Client: My target is an acyl carrier protein from Silvibacterium, and I want to know what makes a nanobody suit it. Numbering simply runs along each chain.
Target: MKDERNDTSEAEVMTYVKQQLGAVIGDPELLSTEITMDTTFNRDLELESIEFVALASRLRSKFGDRVNFVEFLATKNVDEVVSLTVGDVVRYVEICLRDEAMQEGAA
Starting nanobody: DVQLQESGGGSVQAGGSLTLSCTASGLIPFLITMGWYRQAPGKERELIATITLRGRADYKDSVQGRFIITRDNTGDNTKSTVTLQMNRLKPEDTAVYYCNTNNALLGQETWGQGTRVTVSS

Here is the predicted structure of the unmutated complex.
């Protein structure tokens, strides 16, 4: 029995997000930083706009068209964007995958 | 909202130097690229330098090696001071210089009012 069966878990999504952050960030010093669910894009990573766009594109390609970071950011005020964490992105992807799975199951 | 203020323009003889400054506030740091444009009389506005949050600079060929862009961030990257050190100025550098922000995700730009640079022979 596969008790932990879902198509994509938080750990799997986090692993992929961490790998893609390493790929889009070209700064070796930042790549040596431990990335966790609490890591902030602004203060901890100082992520650049072009790097976030690249990350968003890679996540949409991997996890499907329901992953939409323009829509994701549109729900947030400035303080929420300044404090945005890797975990916030991981949980958003999970929500998108969960919603897609439920719709496919119903069909 | 993003607010931009340029300063540091003026008149200088060829071979001289000027430093332009742009103070910015209201930034959403990981969504904003900053840069300098210029517009010479009768010409289109052109991008001359960009700088990332972490300070990676890129330059148009015509200013490469003469101009230096730097960026100093404060307020958890919601405020920045961007400078353009212009060395070995030539008469063709005469223009109005504009500070710019660009939100790459949303395609939104903010422009300063411009600062005039005049380089005489």
How does this starting design sit?

Consultant: All three loops take part. In CDR1, F30 packs on the target's F41, L47, F52 and V81, with I28, P29, L31 and T33 around it. In CDR2, T52, L53 and R54 meet an acidic stretch, the target's E46, E48 and E51. In CDR3, L105 lies on the target's V53, V70 and L73. Framework residues D76 and N77 hydrogen-bond to the target's N42. Structures and outcomes alike are computed, not measured; they are plausible, but only predictions.

Client: Take the variant P29L/L53D. P29 packs on the target's N42; L53 packs on E46 and makes a backbone hydrogen bond to E48. Hypothetically, would these mutations make the binder worse at binding or better?

Consultant: Much worse, by prediction, so the parent stays as it is. The model finds no reliable placement for the variant, so there are no new contacts to read. A likely factor is charge: D53 puts a negative side chain beside the target's glutamates.

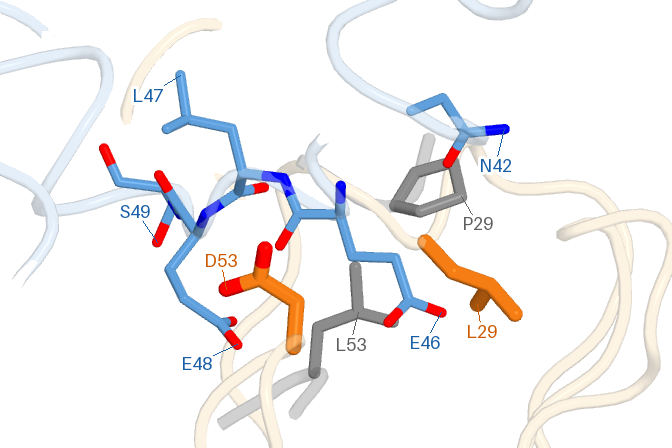
P29L and L53D laid onto the earlier design's pose, near the target's N42, E46 and E48 (old side chains gray, new ones orange, target residues blue). Here and below, any dashes link polar atoms that lie close in one sampled model; some don't hold up in repeat predictions, and the text doesn't count them.

Client: Next, I28F/T33Q on the same parent. I28 packs on the target's V81, and T33 hydrogen-bonds to S49. Estimate whether the pair helps, harms or maintains binding.

Consultant: Binding is predicted to hold about level with the parent, which is kept. F28 now reaches the target's N77, V78 and V81, while Q33 loses the hydrogen bond and only grazes S49. The larger aromatic surface may offset that loss.

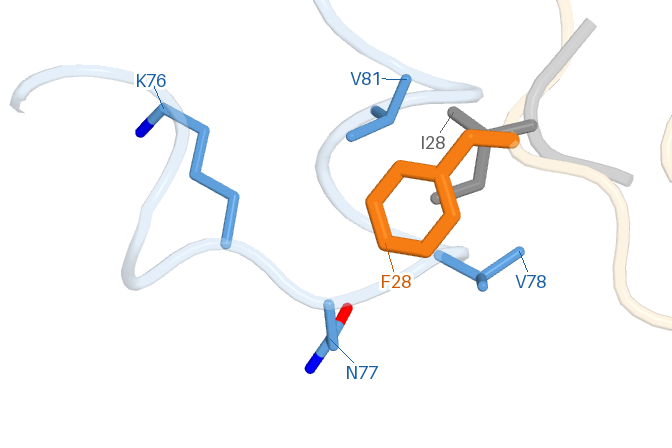
I28F beside the target's N77, V78 and V81.

Client: What about F30L/T52D? F30 sits among the target's F41, L47, F52 and V81, with a backbone-to-backbone hydrogen bond to S49. T52 packs on E48 and hydrogen-bonds to it. Is the variant favourable or unfavourable for binding?

Consultant: Strongly unfavourable, as modelled, and the parent is unchanged. No dependable pose emerges. D52 would bring a negative charge to the target's E48, and L30 lacks the aromatic ring; either could contribute, and the variant can't separate them.

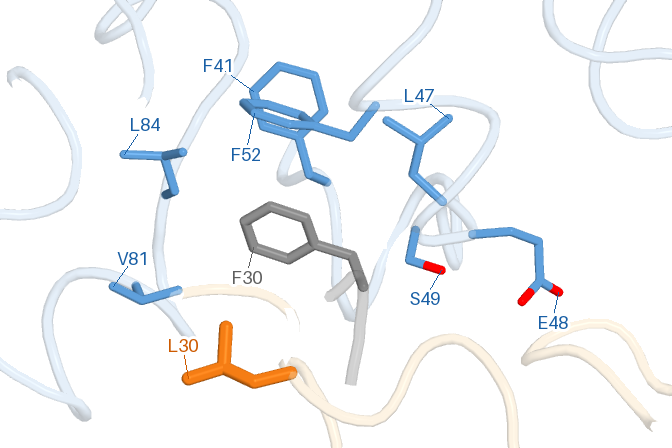
F30L laid onto the earlier design's pose, among the target's F41, L47, F52 and V81.

Client: Now F30H/R54V, with F30 in that same greasy setting. R54 packs on the target's L30, E46 and E48, forms a salt bridge with E51, and hydrogen-bonds to E46's backbone through its side chain and to E48 through its own backbone. Characterise the effect on binding.

Consultant: Unfavourable: predicted binding suffers badly, and the parent stands. The variant has no trustworthy pose. Valine carries no charge to pair with the target's E51, and histidine is more polar than phenylalanine, so both changes plausibly hurt.

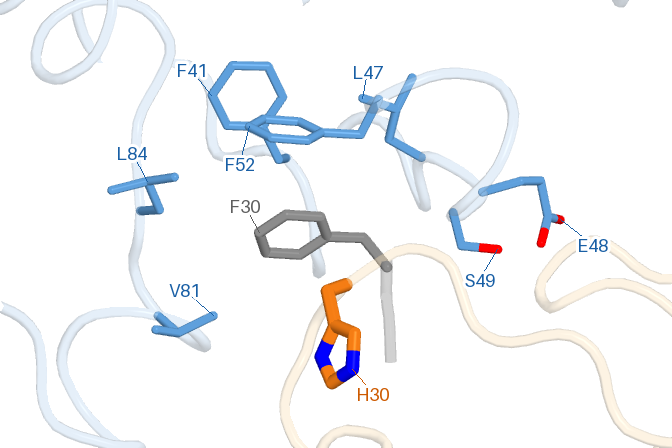
F30H laid onto the earlier design's pose, with the target's F41, L47, F52 and V81.

Client: Then I28N/I32T/T33I, all in CDR1. I28 packs on the target's V81, I32 only grazes S49, and T33 hydrogen-bonds to S49. Would this triple make the binder worse or better?

Consultant: Much worse, according to the prediction; the parent carries on. Again the model can't settle the complex. Losing T33's hydrogen bond is a weak explanation, since T33Q lost it too at no predicted cost alongside I28F. N28 puts a strongly polar group near a valine, which may matter more, but the blame can't be divided.

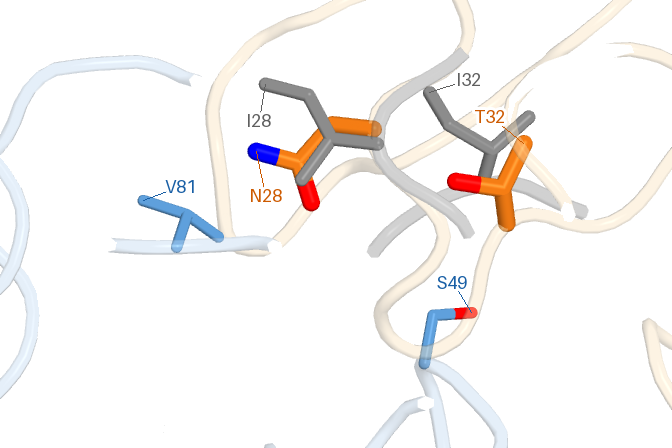
I28N and I32T laid onto the earlier design's pose, near the target's S49 and V81.

Client: Consider T52L/A104V/L105F. T52 packs on and hydrogen-bonds to the target's E48, A104 lightly touches S49 and V53, and L105 packs on V53, V70 and L73. Is binding helped, harmed or maintained?

Consultant: Binding is predicted to improve, and the variant becomes the new parent. F105 keeps L105's contacts and adds the target's F52, A56 and F69. L52 packs on E48 and I50, while V104 still touches only lightly. F30 also gains L84 but loses its backbone hydrogen bond to S49. The larger ring at 105 probably helps by covering more greasy surface, though the three mutations arrive together.

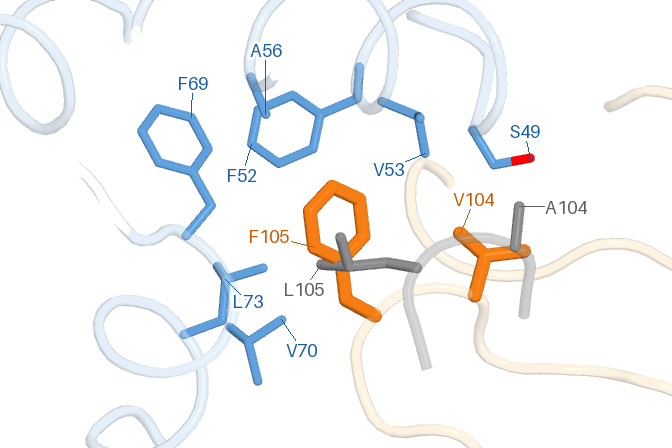
L105F and A104V against the target's F52, V53, A56, F69 and L73.

Client: On that new parent, P29Y/L52N/L53N. P29 packs on the target's N42, L52 on E48 and I50, and L53 on E46, with its backbone hydrogen bond to E48. Favourable or unfavourable?

Consultant: Very unfavourable, by prediction, so the parent is retained. The pose is no longer reliable. Two greasy leucines become polar asparagines, which probably weakens packing in CDR2; the part played by Y29 is unclear.

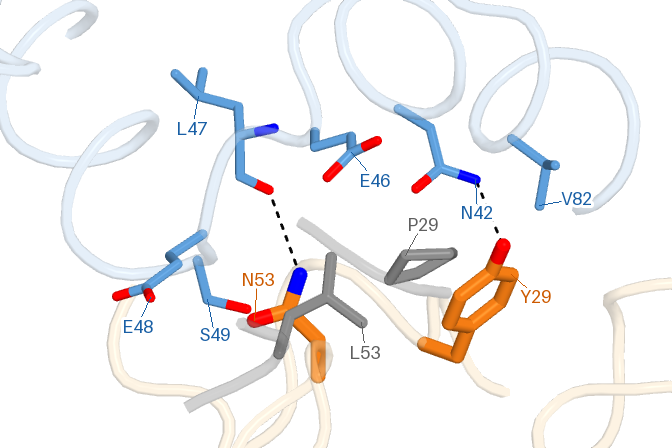
P29Y and L53N near the target's N42, E46 and E48.

Client: Try L53N/Q108E. L53 has the contacts just described, and Q108 has no steady contact with the target. What is the effect on binding?

Consultant: Unfavourable: binding is expected to suffer, though less drastically than with the triple before it. The parent remains. N53 keeps the backbone hydrogen bond to the target's E48 but loses the packing on E46. Elsewhere, F30 lets go of L84 and L31 of F52. E108 still touches nothing steadily, so the polar side chain at 53 is the likelier cause.

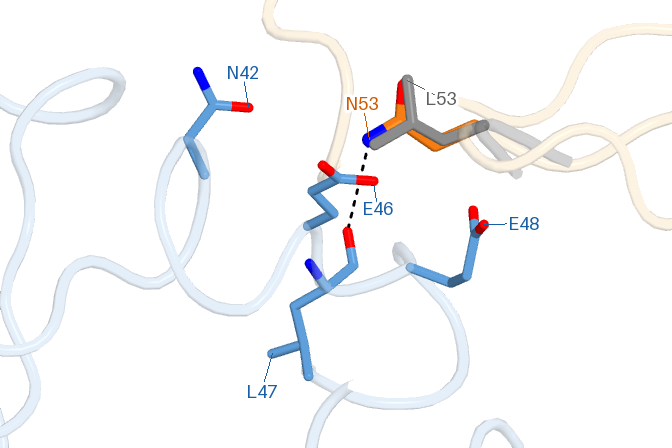
L53N beside the target's E46 and E48.

Client: Next, I28Y/I32W. In this parent I28 packs on the target's V78 and V81, while I32 merely grazes S49. Hypothetically, worse or better?

Consultant: Much worse, as computed, and the parent holds. No firm pose is found. Tryptophan is far bulkier than isoleucine and may disturb CDR1. An aromatic ring at 28 is not an obvious culprit, since I28F was tolerated alongside T33Q.

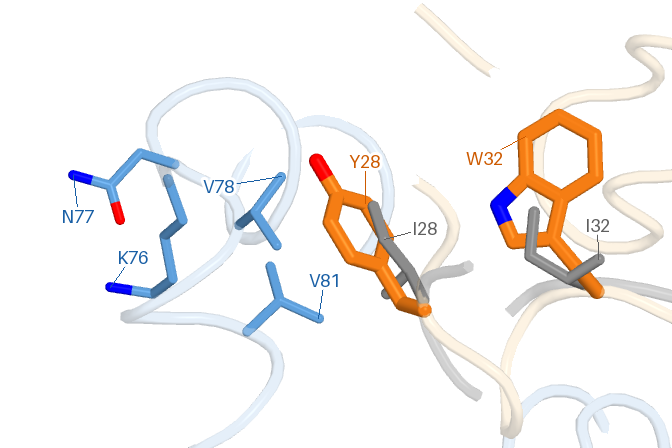
I28Y and I32W, with the target's N77, V78 and V81.

Client: And I28N/L53N/F105L? I28 packs on the target's V78 and V81, L53 on E46 with its backbone bond to E48, and F105 on F52, V53, A56, F69, V70 and L73. Estimate the effect.

Consultant: Binding is predicted to be severely impaired; the parent is not replaced. The interface can't be placed with confidence. All three mutations shrink or remove greasy surface, which may add up. L105 alone is a poor explanation, because the starting design has it too.

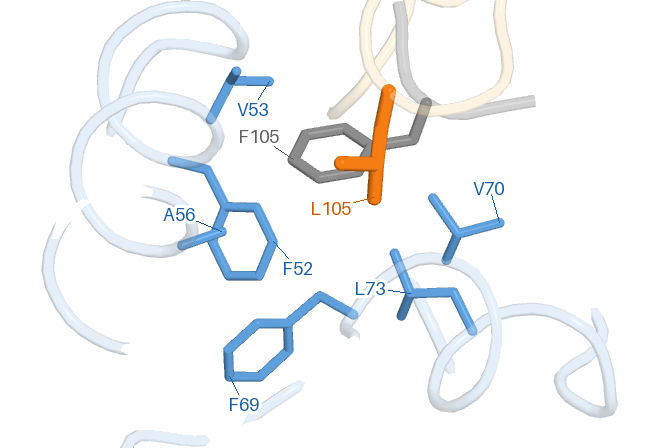
F105L near the target's F52, V53, F69 and L73.

Client: Now L52Y/L53N/R54Y. L52 packs on the target's E48 and I50, and L53 on E46, with its backbone bond to E48. R54 has its earlier hydrogen bonds and packing, and its salt bridges now reach both E48 and E51. Is this favourable or unfavourable?

Consultant: Highly unfavourable in the predictions, leaving the parent in place. The model gives no settled pose. Tyrosine has no positive charge to answer the target's glutamates, a likely part of the loss, though the other two mutations may share in it.

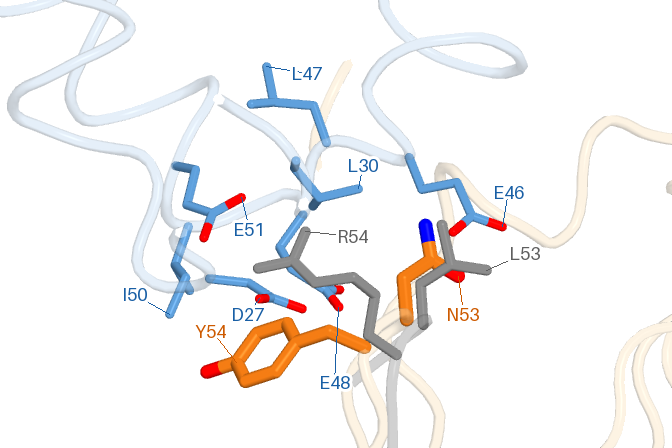
R54Y and L53N laid onto the earlier design's pose, near the target's E46, E48 and E51.

Client: Next comes I28T/V104I. I28 packs on the target's V78 and V81, and V104 lightly touches S49 and V53. Characterise the effect.

Consultant: Favourable: predicted binding gets better, and this variant becomes the parent. T28 keeps both valine contacts despite being more polar. I104 now packs properly on the target's S49 and V53, and its extra greasy bulk is a plausible source of the gain, though the variant doesn't isolate it.

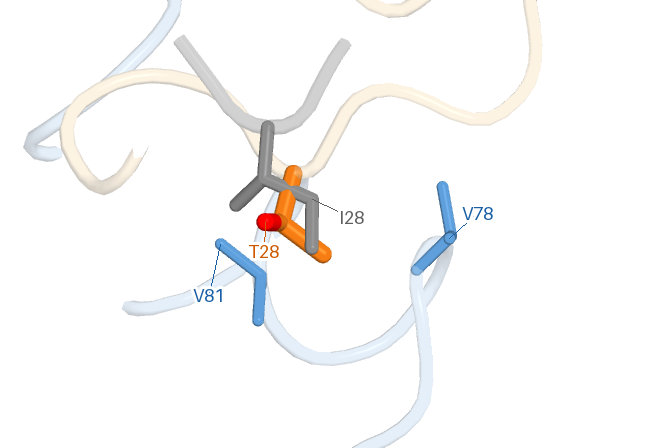
I28T beside the target's V78 and V81.

Client: From there, F30W/L52N/L53N. F30 packs on the target's F41, N42, L47, F52, V81 and L84; L52 on E48 and I50; L53 on E46, with its backbone bond to E48. Worse or better?

Consultant: Much worse, the model predicts, and the parent is kept. It can't place the variant reliably. The asparagines give up greasy surface in CDR2, and W30 is larger than the ring it replaces; both may matter.

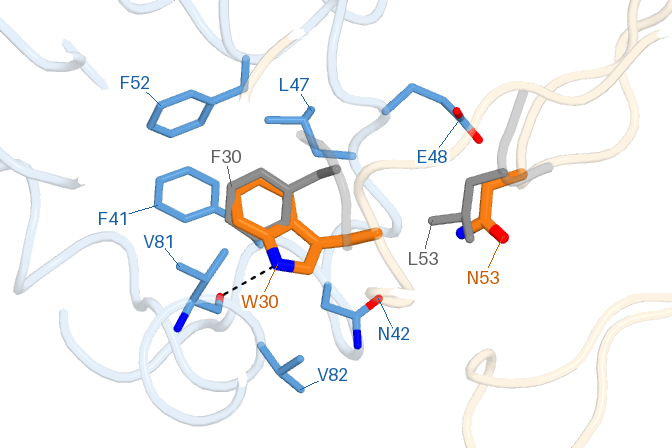
F30W and L53N near the target's F41, L47, E48, F52 and V81.

Client: What of T28N/F30W? T28 packs on the target's V78 and V81, and F30 has the contacts just listed. Is binding helped, harmed or maintained?

Consultant: Harmed, by a wide margin, in the model's estimate, so the parent stays. There is no clear pose here either. Tryptophan's extra size may upset the fit. Polarity at 28 can't be the whole story, since T28 is itself polar.

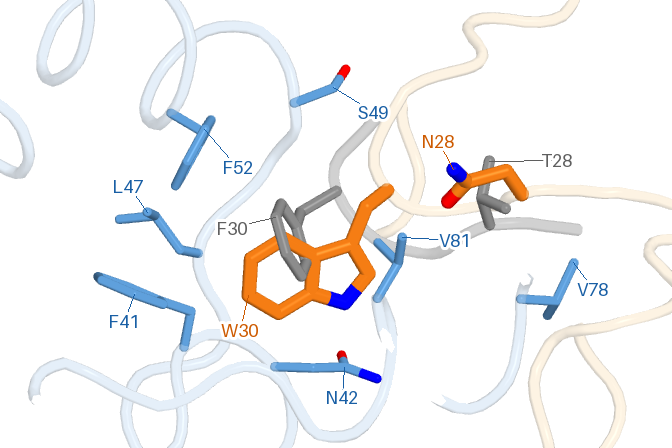
F30W and T28N with the target's F41, F52, V78 and V81.

Client: Then F30W/L52N, with F30 in the same pocket and L52 on the target's E48 and I50. Favourable or unfavourable?

Consultant: Markedly unfavourable, as predicted; the parent is untouched. This time there is a pose to read. W30 keeps all of F30's packing and adds a backbone-to-backbone hydrogen bond with the target's S49 and another to V81's backbone. N52 hydrogen-bonds to E48 but loses I50. L53 and R54 both lose their backbone hydrogen bonds to E48, which may explain some of the drop, but the contacts don't fully account for its size.

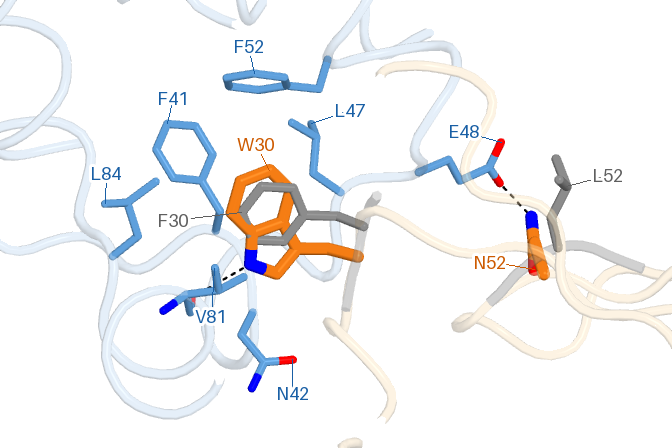
F30W and L52N with the target's F41, L47, E48, F52 and V81.

Client: Consider P29Y/F30W/F105L. P29 packs on the target's N42 and V82, F30 fills its pocket, and F105 packs on F52, V53, A56, F69 and L73. What happens to binding?

Consultant: Unfavourable: binding is predicted to suffer heavily, and the parent survives. The pose is lost. Two side chains grow while a third shrinks, so altered packing is a reasonable guess, with no way to say which matters most.

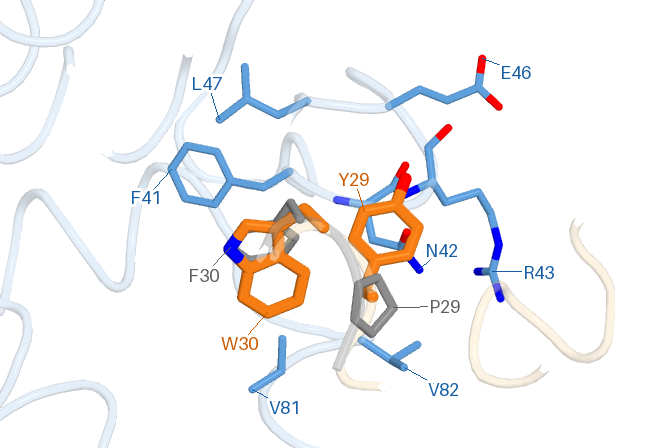
P29Y and F30W laid onto the earlier design's pose, near the target's F41, N42, L47, V81 and V82.

Client: And L52W/G55V? L52 packs on the target's E48 and I50; G55 makes no steady contact. Would the binder be worse or better?

Consultant: Much worse, by the same kind of prediction, and the parent is unchanged. No credible pose appears. Tryptophan is much larger than leucine, and V55 adds a side chain where glycine has none, so crowding in CDR2 is possible.

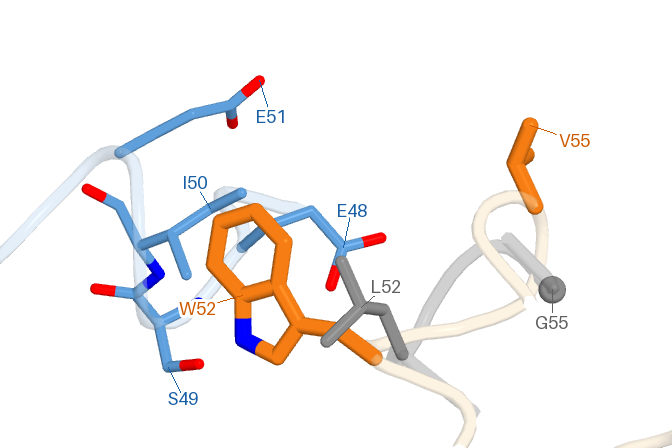
L52W and G55V laid onto the earlier design's pose, near the target's E48, I50 and E51.

Client: Which design is best overall, and how does it differ from the start?

Consultant: The parent created by I28T/V104I. It carries T28, L52, I104 and F105, and is predicted to bind far better than the starting design, with moderate confidence in its interface.
Best design: DVQLQESGGGSVQAGGSLTLSCTASGLTPFLITMGWYRQAPGKERELIATILLRGRADYKDSVQGRFIITRDNTGDNTKSTVTLQMNRLKPEDTAVYYCNTNNIFLGQETWGQGTRVTVSS

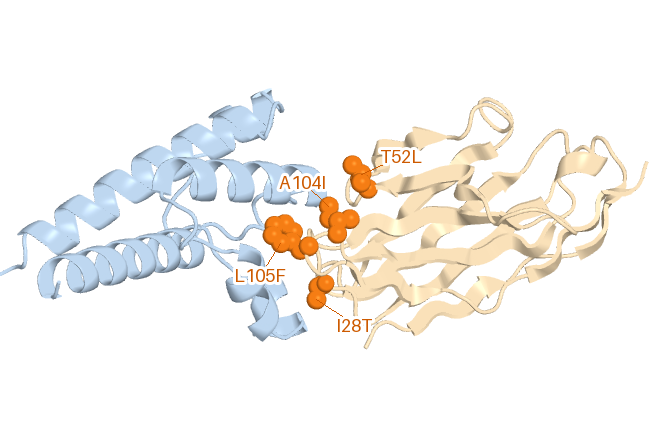
The whole complex, target pale blue and binder pale orange, with the side chains that differ from the start as orange spheres.

Client: So what does this target want from a binder?

Consultant: The predictions favor greasy side chains over its hydrophobic surface and a positive charge at its acidic edge.

In CDR3, they favor a large aromatic at 105, against the target's F52, V53, A56, F69 and L73, and a branched aliphatic at 104, over S49 and V53. Both changes came in company, so neither is proven alone.

In CDR1, keep F30: leucine, histidine and tryptophan all appear in much weaker variants, though never alone. Position 28 is more forgiving, accepting isoleucine, threonine or phenylalanine against V78 and V81; asparagine and tyrosine appear only in failing combinations. P29 is best left alone, since leucine and tyrosine turn up only in poor variants, again with other changes.

In CDR2, leucine seems to suit 52, though it arrived with two other mutations; aspartate, asparagine, tyrosine and tryptophan there all sit in poor variants. Keep L53, and keep R54 for its salt bridges to the target's E48 and E51. Above all, avoid adding negative charge beside those glutamates, and be wary of swapping CDR2's leucines for polar residues.